Interviewer: What is the target, and where does the binder sit?

Designer: The target is a response regulator from Hymenobacteraceae, possibly just one domain of it. A 76-residue minibinder lays two helices against a target helix and nearby loops, covering a hydrophobic patch edged with charges. All structures and outcomes here are computed predictions, not laboratory measurements.

Interviewer: The target sequence is: MERIKCVLVVDDDHSANFITKKIISRVDCTEEVLVALNGAEALSILQERCVAGSTKPCPQLILLDVKMPVMDGFEFLRNYEMLALEESQKPVIIMLSTSTNPKDLQQAQEFHIGEFLNKPLRVSQLEQLLEKYFNLDPTSTLQESN

The starting binder is: QRLSRTQKYQLLKHAIRRMRKLDYDKGDFDELEDYFDKLLDAFDEDNTEDFQEDFRKFEKKLDKIEAKRDRRRRHR

Predicted starting complex, target first:
Amino acid sequence: MERIKCVLVVDDDHSANFITKKIISRVDCTEEVLVALNGAEALSILQERCVAGSTKPCPQLILLDVKMPVMDGFEFLRNYEMLALEESQKPVIIMLSTSTNPKDLQQAQEFHIGEFLNKPLRVSQLEQLLEKYFNLDPTSTLQESN
Amino acid sequence: QRLSRTQKYQLLKHAIRRMRKLDYDKGDFDELEDYFDKLLDAFDEDNTEDFQEDFRKFEKKLDKIEAKRDRRRRHR
């Protein structure tokens, strides 16, 4: 089974991060999981990893909380766009919110994100995202070898 | 009482906050992770009865770890 190299979880809630990391581990979809506690930390990670010459993989999937202190999810997206990452390095960004209201959905449409989902993220939802955006099937046993 | 998926999620977060405040050895942590895995299964299935039973077991384990640590601090 093929895996992506890096997932970045951006959420100020340590307990939510624990749950999300457990879900990611159960799907076994990535070699590395990074956690940022706000948008500013997430930007710092991208600025370190998503530049020419970096020896560490750029995040391929970002799970982004909407409401966070210091720099919230929408503020992160504005600053992320200014990084002007090359197409080959652009992550799939999934926004997560405790409730999906029309204003947040409308605001999210101003950015190039993959999806806007309700928290909490579930195993089945993560599997669907991986299949849709990375063409991965974590449960596939087709062409199994000894 | 029936619990919504959101209410179950809030209970999970609360239990984890409690777990993060405890100092425990690797053996206790591994055992808690095993209980938590079962709790996640019930959560993913949105099964309130299974979730409540598994949640009670998880909290009982936390209670035992907390009590063991408190005894050590008083008598050492």

How do they meet?

Designer: The binder's first helix puts Tyr9, Leu12 and Ile16 against target Ile19, while its Lys13 and Arg17 pair with target Asp13. From the second helix, Phe36 touches target Phe18, and Asp37 and Asp41 pair with target Lys22 and Arg26.

Interviewer: The first candidate swaps binder Met19 to Val and Leu40 to Glu. What happens?

Designer: Predicted affinity falls sharply, so the starting design stays. Met19 rests on target Phe18, and Leu40 on target Lys22 and Arg26. The candidate has no reliable modelled placement, so lost hydrophobic packing is only a possible cause, and neither swap can be singled out.

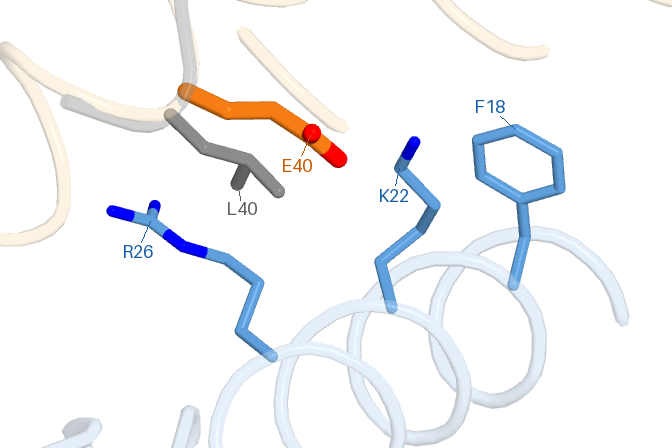
Binder Leu40 to Glu, with the old side chain gray, the new one orange, and target Phe18, Lys22 and Arg26 blue. The close-ups each come from a single predicted structure, whose polar contacts are dashed; the discussion ignores those that don't recur across predictions.

Interviewer: What about Arg5 to Ser with Lys13 to Glu, in the binder's first helix?

Designer: That candidate is predicted to bind more weakly and is dropped. Ser5 replaces a like-charge encounter with target Arg122 by a hydrogen bond. But Glu13 puts an acid beside target Asp13, where lysine makes a salt bridge, and binder Leu12 loses target Ile19. Those costs probably outweigh the relief.

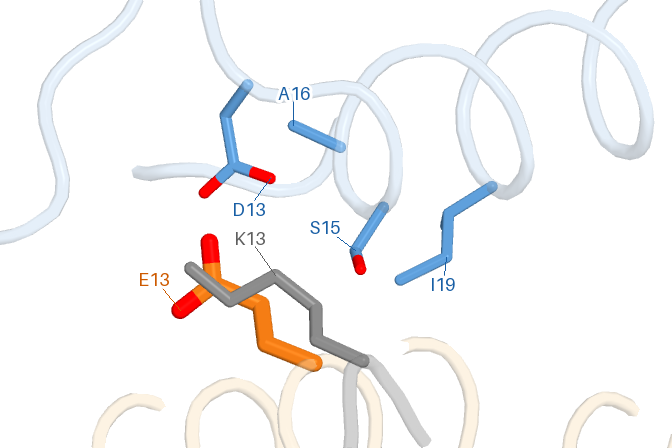
Binder Lys13 to Glu, near target Asp13, Ser15 and Ala16.

Interviewer: And Phe43 to Met, in the second helix?

Designer: Predicted affinity rises, making this the best design so far. Both side chains lie against target Pro120, but binder Phe36 now reaches target Ile19, and binder Asp44 forms a salt bridge with target Arg122. Flexible methionine may let the helix settle more comfortably than a rigid ring does.

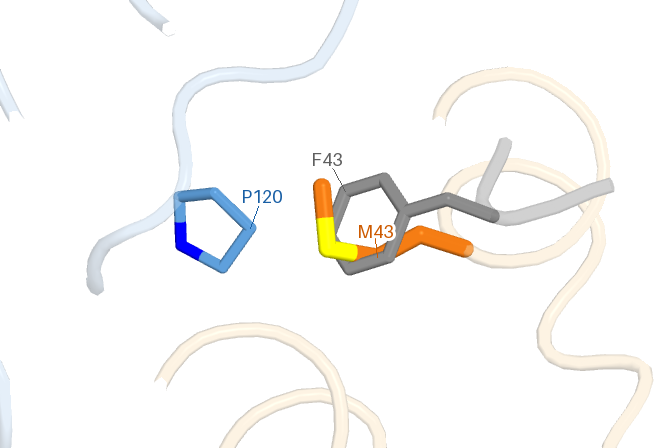
Binder Phe43 to Met, beside target Pro120.

Interviewer: Building on that, how do Lys13 to Tyr and Ile16 to Gln fare?

Designer: Predicted affinity is about the same, and neither is kept. The binder shifts: Tyr13 meets target Pro120, giving up lysine's bridge to target Asp13, while Gln16 hydrogen-bonds to target Asp13 and Ser15. The new contacts seem to offset the lost ones.

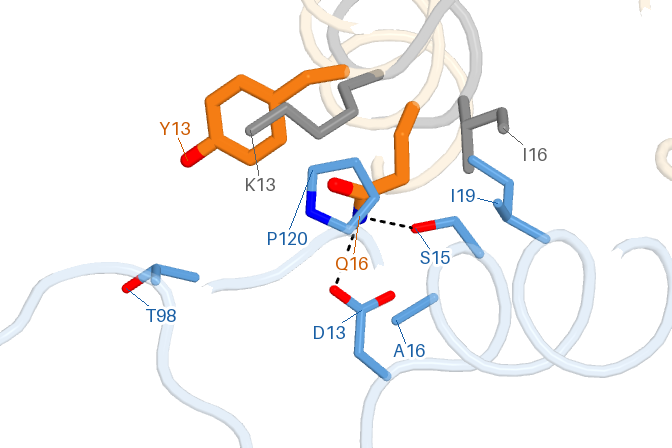
Binder Ile16 to Gln and Lys13 to Tyr, with the old binder overlaid on the new pose, near target Asp13, Ser15 and Pro120.

Interviewer: What comes of Tyr9 to Arg with Asp41 to Phe?

Designer: A large decrease in predicted affinity rules the pair out. Tyr9 lies across target Ile19, Lys119 and Pro120, and Asp41 pairs with target Arg26. No dependable arrangement emerges afterwards. Adding a positive charge and removing an acid, both near basic target residues, could each hurt.

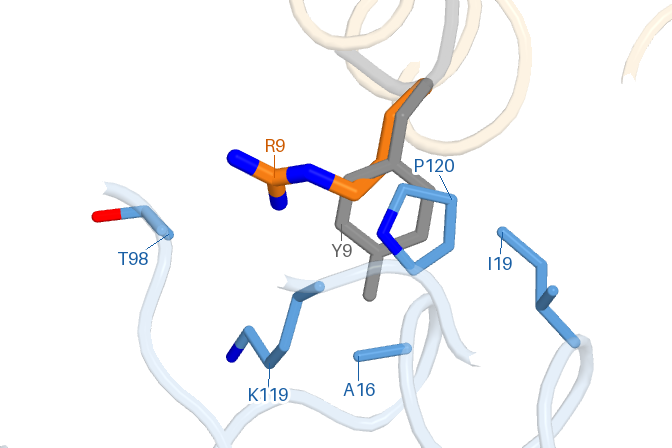
Binder Tyr9 to Arg, near target Ile19, Lys119 and Pro120.

Interviewer: And Arg20 to Asn with Phe36 to Trp?

Designer: Predicted affinity hardly moves, so neither carries forward. Asn20 gives up arginine's contact with target His14. Trp36 still covers target Phe18 and Lys22, though not Ile19, and binder Asp44 gains a hydrogen bond to the target's Ser124 backbone. A larger ring appears tolerable here.

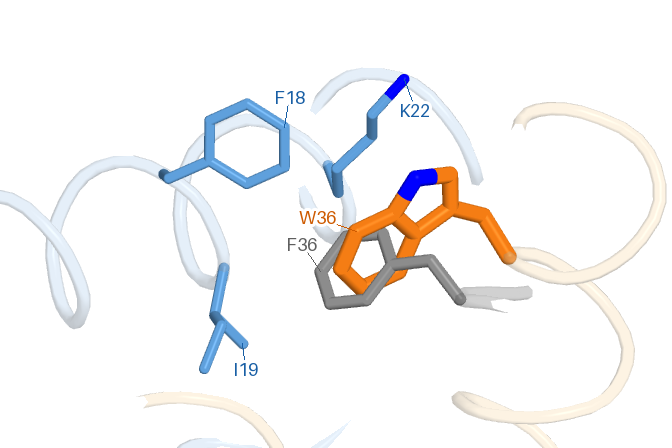
Binder Phe36 to Trp, beside target Phe18, Ile19 and Lys22.

Interviewer: How about Leu12 to Lys with Ile16 to Thr?

Designer: This candidate is predicted to bind far worse and is discarded. Both original side chains touch target Ile19, and Ile16 also meets target Ser15 and Phe18. The altered binder cannot be placed with confidence; plausibly, charged and polar replacements cover this greasy patch poorly.

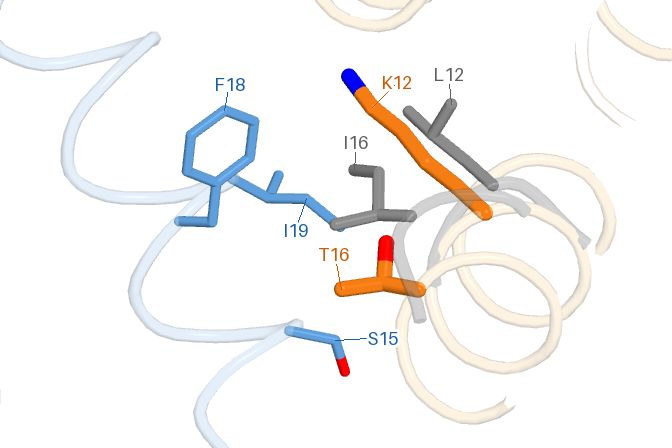
Binder Ile16 to Thr and Leu12 to Lys, near target Ser15, Phe18 and Ile19.

Interviewer: What does Asp44 to Trp do in the second helix?

Designer: Predicted affinity decreases, and Asp44 stays. Tryptophan spreads over target Ile23, Arg122 and Val123 and makes a backbone hydrogen bond with Arg122, but loses the salt bridge to it. Extra packing apparently cannot replace the acid.

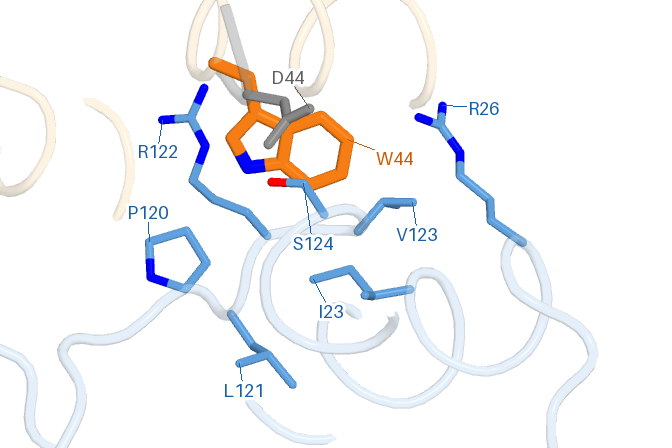
Binder Asp44 to Trp, near target Ile23, Arg122 and Val123.

Interviewer: And Ile16 to Ser alone?

Designer: It is predicted to bind about as well, so Ile16 remains. Serine loses target Ile19 but keeps Phe18 and hydrogen-bonds to Ser15. Binder Lys13 and Arg20 pick up packing on target Ile19 and Phe18, which may compensate for the smaller side chain.

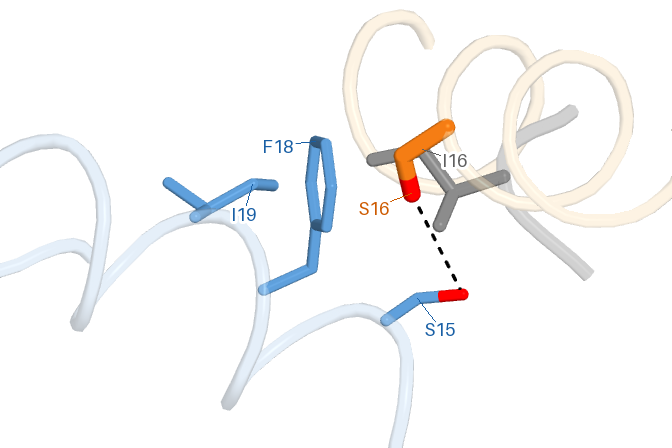
Binder Ile16 to Ser, beside target Ser15, Phe18 and Ile19.

Interviewer: What follows from Gln10 to Glu with Asp44 to Glu?

Designer: The candidate is predicted to bind more tightly and becomes the best design so far. Position 10 goes from no stable contact to grazing target Thr98. Glu44 loses the salt bridge to target Arg122, but lies against Arg122 and Val123 and hydrogen-bonds to the target's Val123 and Ser124 backbone and Ser124 side chain. Its extra carbon probably supplies the reach, though the swaps are not separated here.

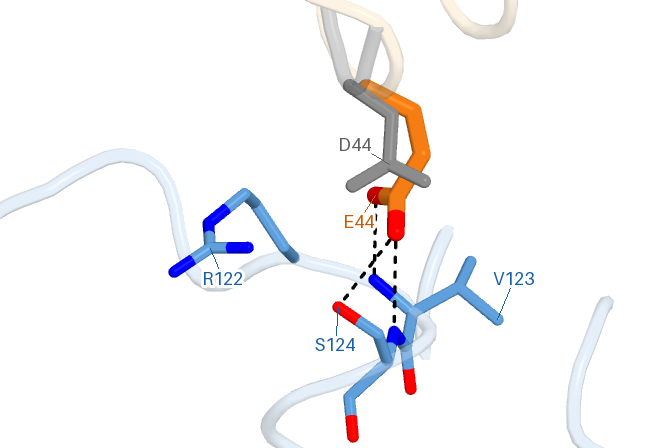
Binder Asp44 to Glu, beside target Arg122, Val123 and Ser124.

Interviewer: With those in place, what about Arg5 to Leu?

Designer: Predicted affinity stays level, and the swap is left out. Leucine touches target Pro120 and Arg122 as arginine does, without the like charge. That repulsion therefore seems to cost little.

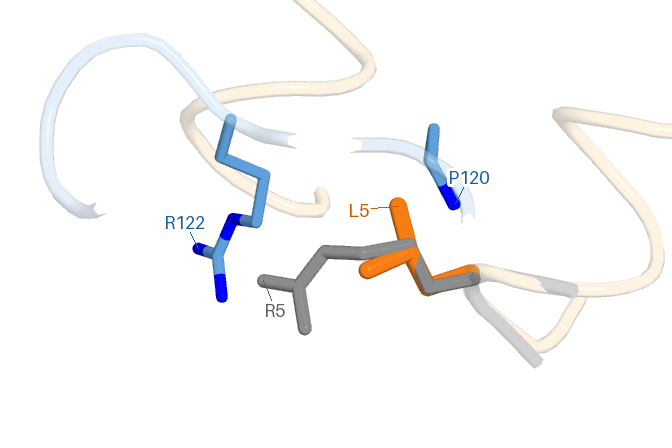
Binder Arg5 to Leu, near target Pro120 and Arg122.

Interviewer: And Arg17 to Met?

Designer: There is little change in predicted affinity, so Arg17 stays. Methionine gives up the salt bridge to target Asp13 and only brushes Ser15. Perhaps the bridge is dispensable because binder Lys13 also pairs with that acid.

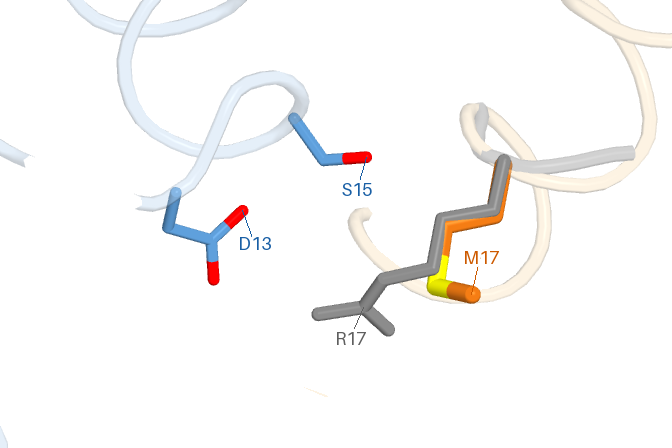
Binder Arg17 to Met, near target Asp13 and Ser15.

Interviewer: How do Thr6 to Tyr and Phe36 to His compare?

Designer: Predicted affinity is much the same, and neither is adopted. Tyr6 rests on target Thr98, which threonine only skims. His36 keeps the ring contacts with target Phe18 and Lys22 and adds Ile19. These added contacts bring no evident benefit.

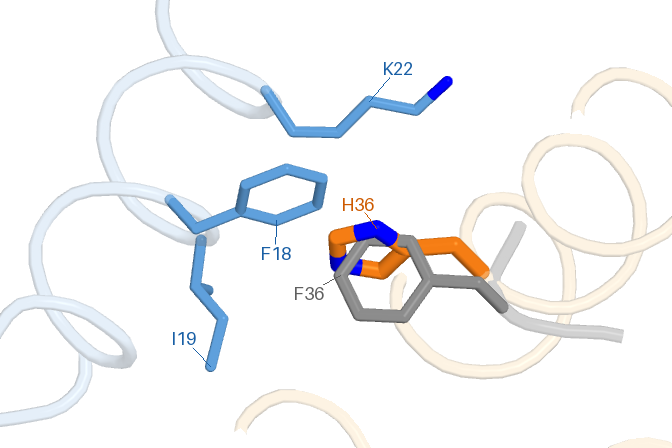
Binder Phe36 to His, beside target Phe18, Ile19 and Lys22.

Interviewer: What about reversing a charge, Arg20 to Glu?

Designer: Predicted affinity holds roughly steady, and Arg20 remains. A glancing contact with target His14 becomes a hydrogen bond. This position may be exposed enough that water competes for such bonds.

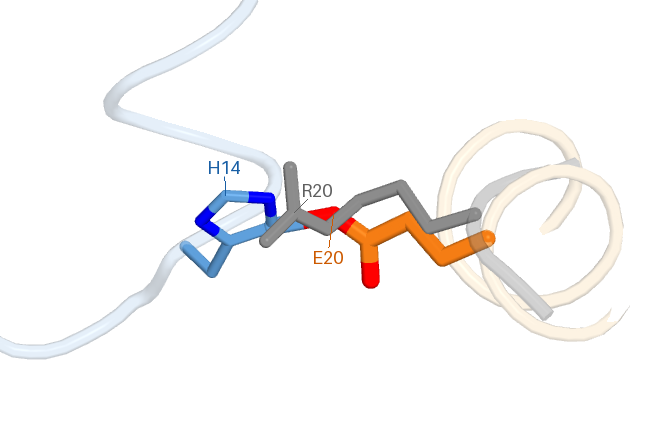
Binder Arg20 to Glu, beside target His14.

Interviewer: And Leu40 to Val with Glu44 to Tyr?

Designer: Predicted affinity falls steeply, so both are rejected. The shorter Val40 scarcely reaches target Arg26, where leucine packs. Tyr44 touches target Arg122 but loses glutamate's hydrogen bonds, and binder Arg5 loses its packing on target Pro120 and Arg122. Either swap could contribute.

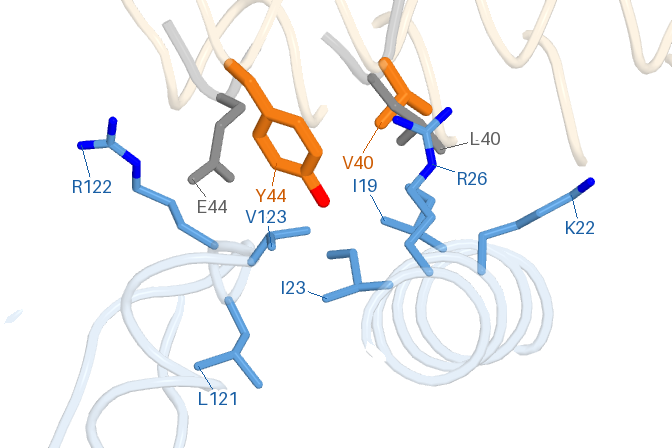
Binder Glu44 to Tyr and Leu40 to Val, near target Arg26, Arg122 and Val123.

Interviewer: What does Glu44 to Arg do alone?

Designer: The binder is predicted to bind much more weakly, and Glu44 stays. Arginine finds no lasting contact, so the bonds to target Val123 and Ser124 vanish. That fits the chemistry: its side chain cannot accept hydrogen bonds from backbone amides, and target Arg122 may repel it.

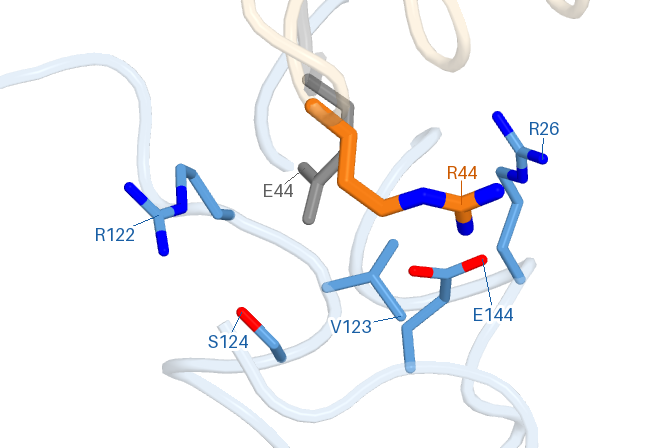
Binder Glu44 to Arg, near target Arg122, Val123 and Ser124.

Interviewer: How about Lys13 to Phe with Glu44 to Asp?

Designer: Predicted affinity decreases, and the pair is set aside. Phe13 still meets target Ser15 and Ala16 but cannot form a salt bridge with Asp13. Binder Asp44 pairs with target Arg122 and hydrogen-bonds to Ser124, yet misses the backbone that glutamate reaches. Both losses may matter.

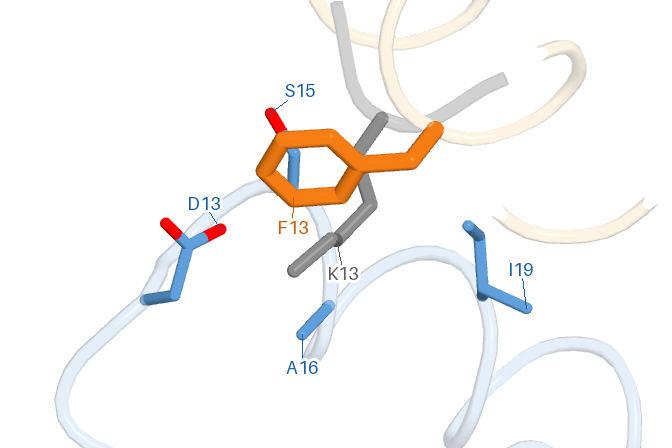
Binder Lys13 to Phe, near target Asp13, Ser15 and Ala16.

Interviewer: And Glu44 to Trp?

Designer: Predicted affinity falls a long way, so glutamate is retained. Tryptophan lies against target Ile23, Pro120 and Arg122, with a backbone hydrogen bond to Arg122, but the bonds to Val123 and Ser124 are gone. Bulk again seems a poor substitute for a well-placed carboxylate.

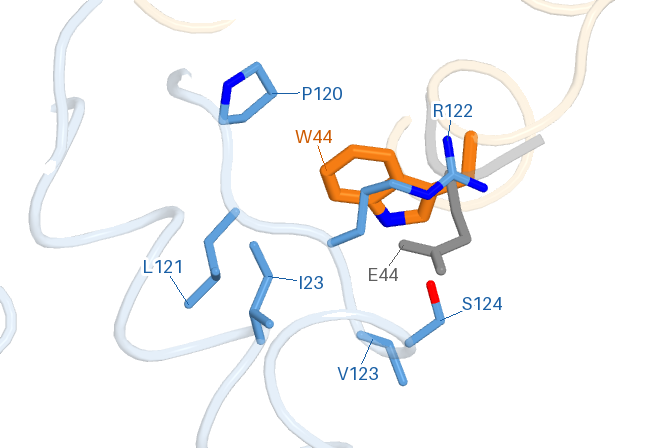
Binder Glu44 to Trp, near target Ile23, Pro120 and Arg122.

Interviewer: What happens with Tyr9 to Phe and Glu10 to Ser?

Designer: Predicted affinity is essentially unchanged, and neither is kept. Phe9 preserves the contacts with target Ile19, Lys119 and Pro120 and adds Ala16, while Ser10 loses the faint touch on target Thr98. Neither the tyrosine hydroxyl nor Glu10 looks important.

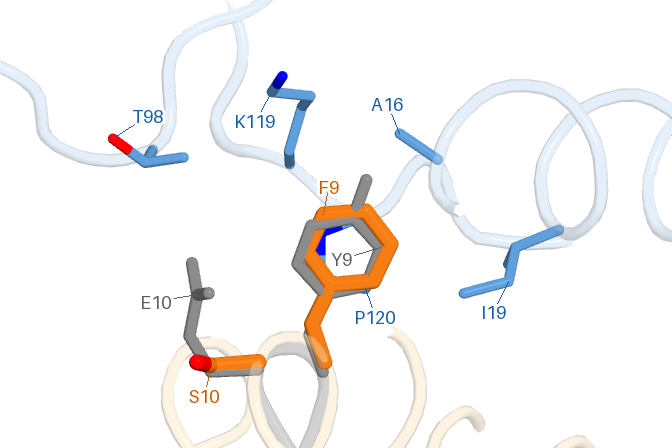
Binder Tyr9 to Phe and Glu10 to Ser, near target Ile19, Thr98, Lys119 and Pro120.

Interviewer: Which design is best overall?

Designer: The one carrying Phe43 to Met, Gln10 to Glu and Asp44 to Glu. It is predicted to bind far better than the start, with a confidently modelled interface.

Its sequence is: QRLSRTQKYELLKHAIRRMRKLDYDKGDFDELEDYFDKLLDAMEEDNTEDFQEDFRKFEKKLDKIEAKRDRRRRHR

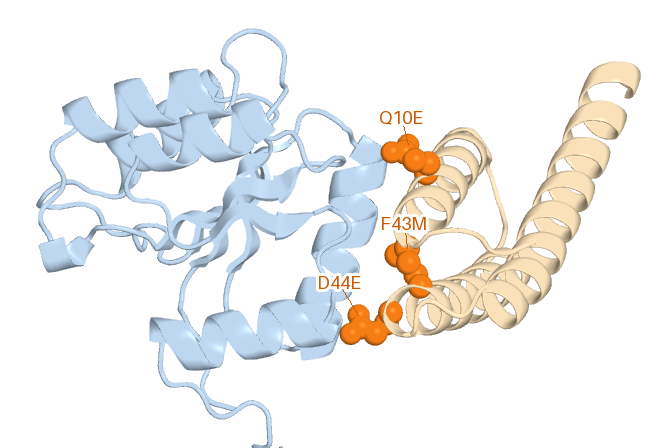
The whole final complex, with the target pale blue, the binder pale orange, and the changed binder side chains Glu10, Met43 and Glu44 as orange spheres.

Interviewer: So what does this target want from a binder?

Designer: The predictions most clearly favor an acid at binder position 44, preferably glutamate, reaching the backbone of target Val123 and Ser124. They also favor methionine over phenylalanine at binder position 43, against target Pro120.

They suggest keeping an aromatic ring at binder position 9 and leucine at 12 over target Ile19, a ring at 36 over target Phe18, and Leu40 and Asp41 facing target Arg26, although that evidence comes from paired swaps. Binder positions 5, 17 and 20 look permissive, and 16 accepts serine as well as isoleucine.

The choices to avoid are arginine or a bulky aromatic at binder position 44 and, less certainly, an acid facing target Asp13 or new charges in the hydrophobic middle. Here, predicted affinity seems to depend more on well-matched chemistry than on added contact.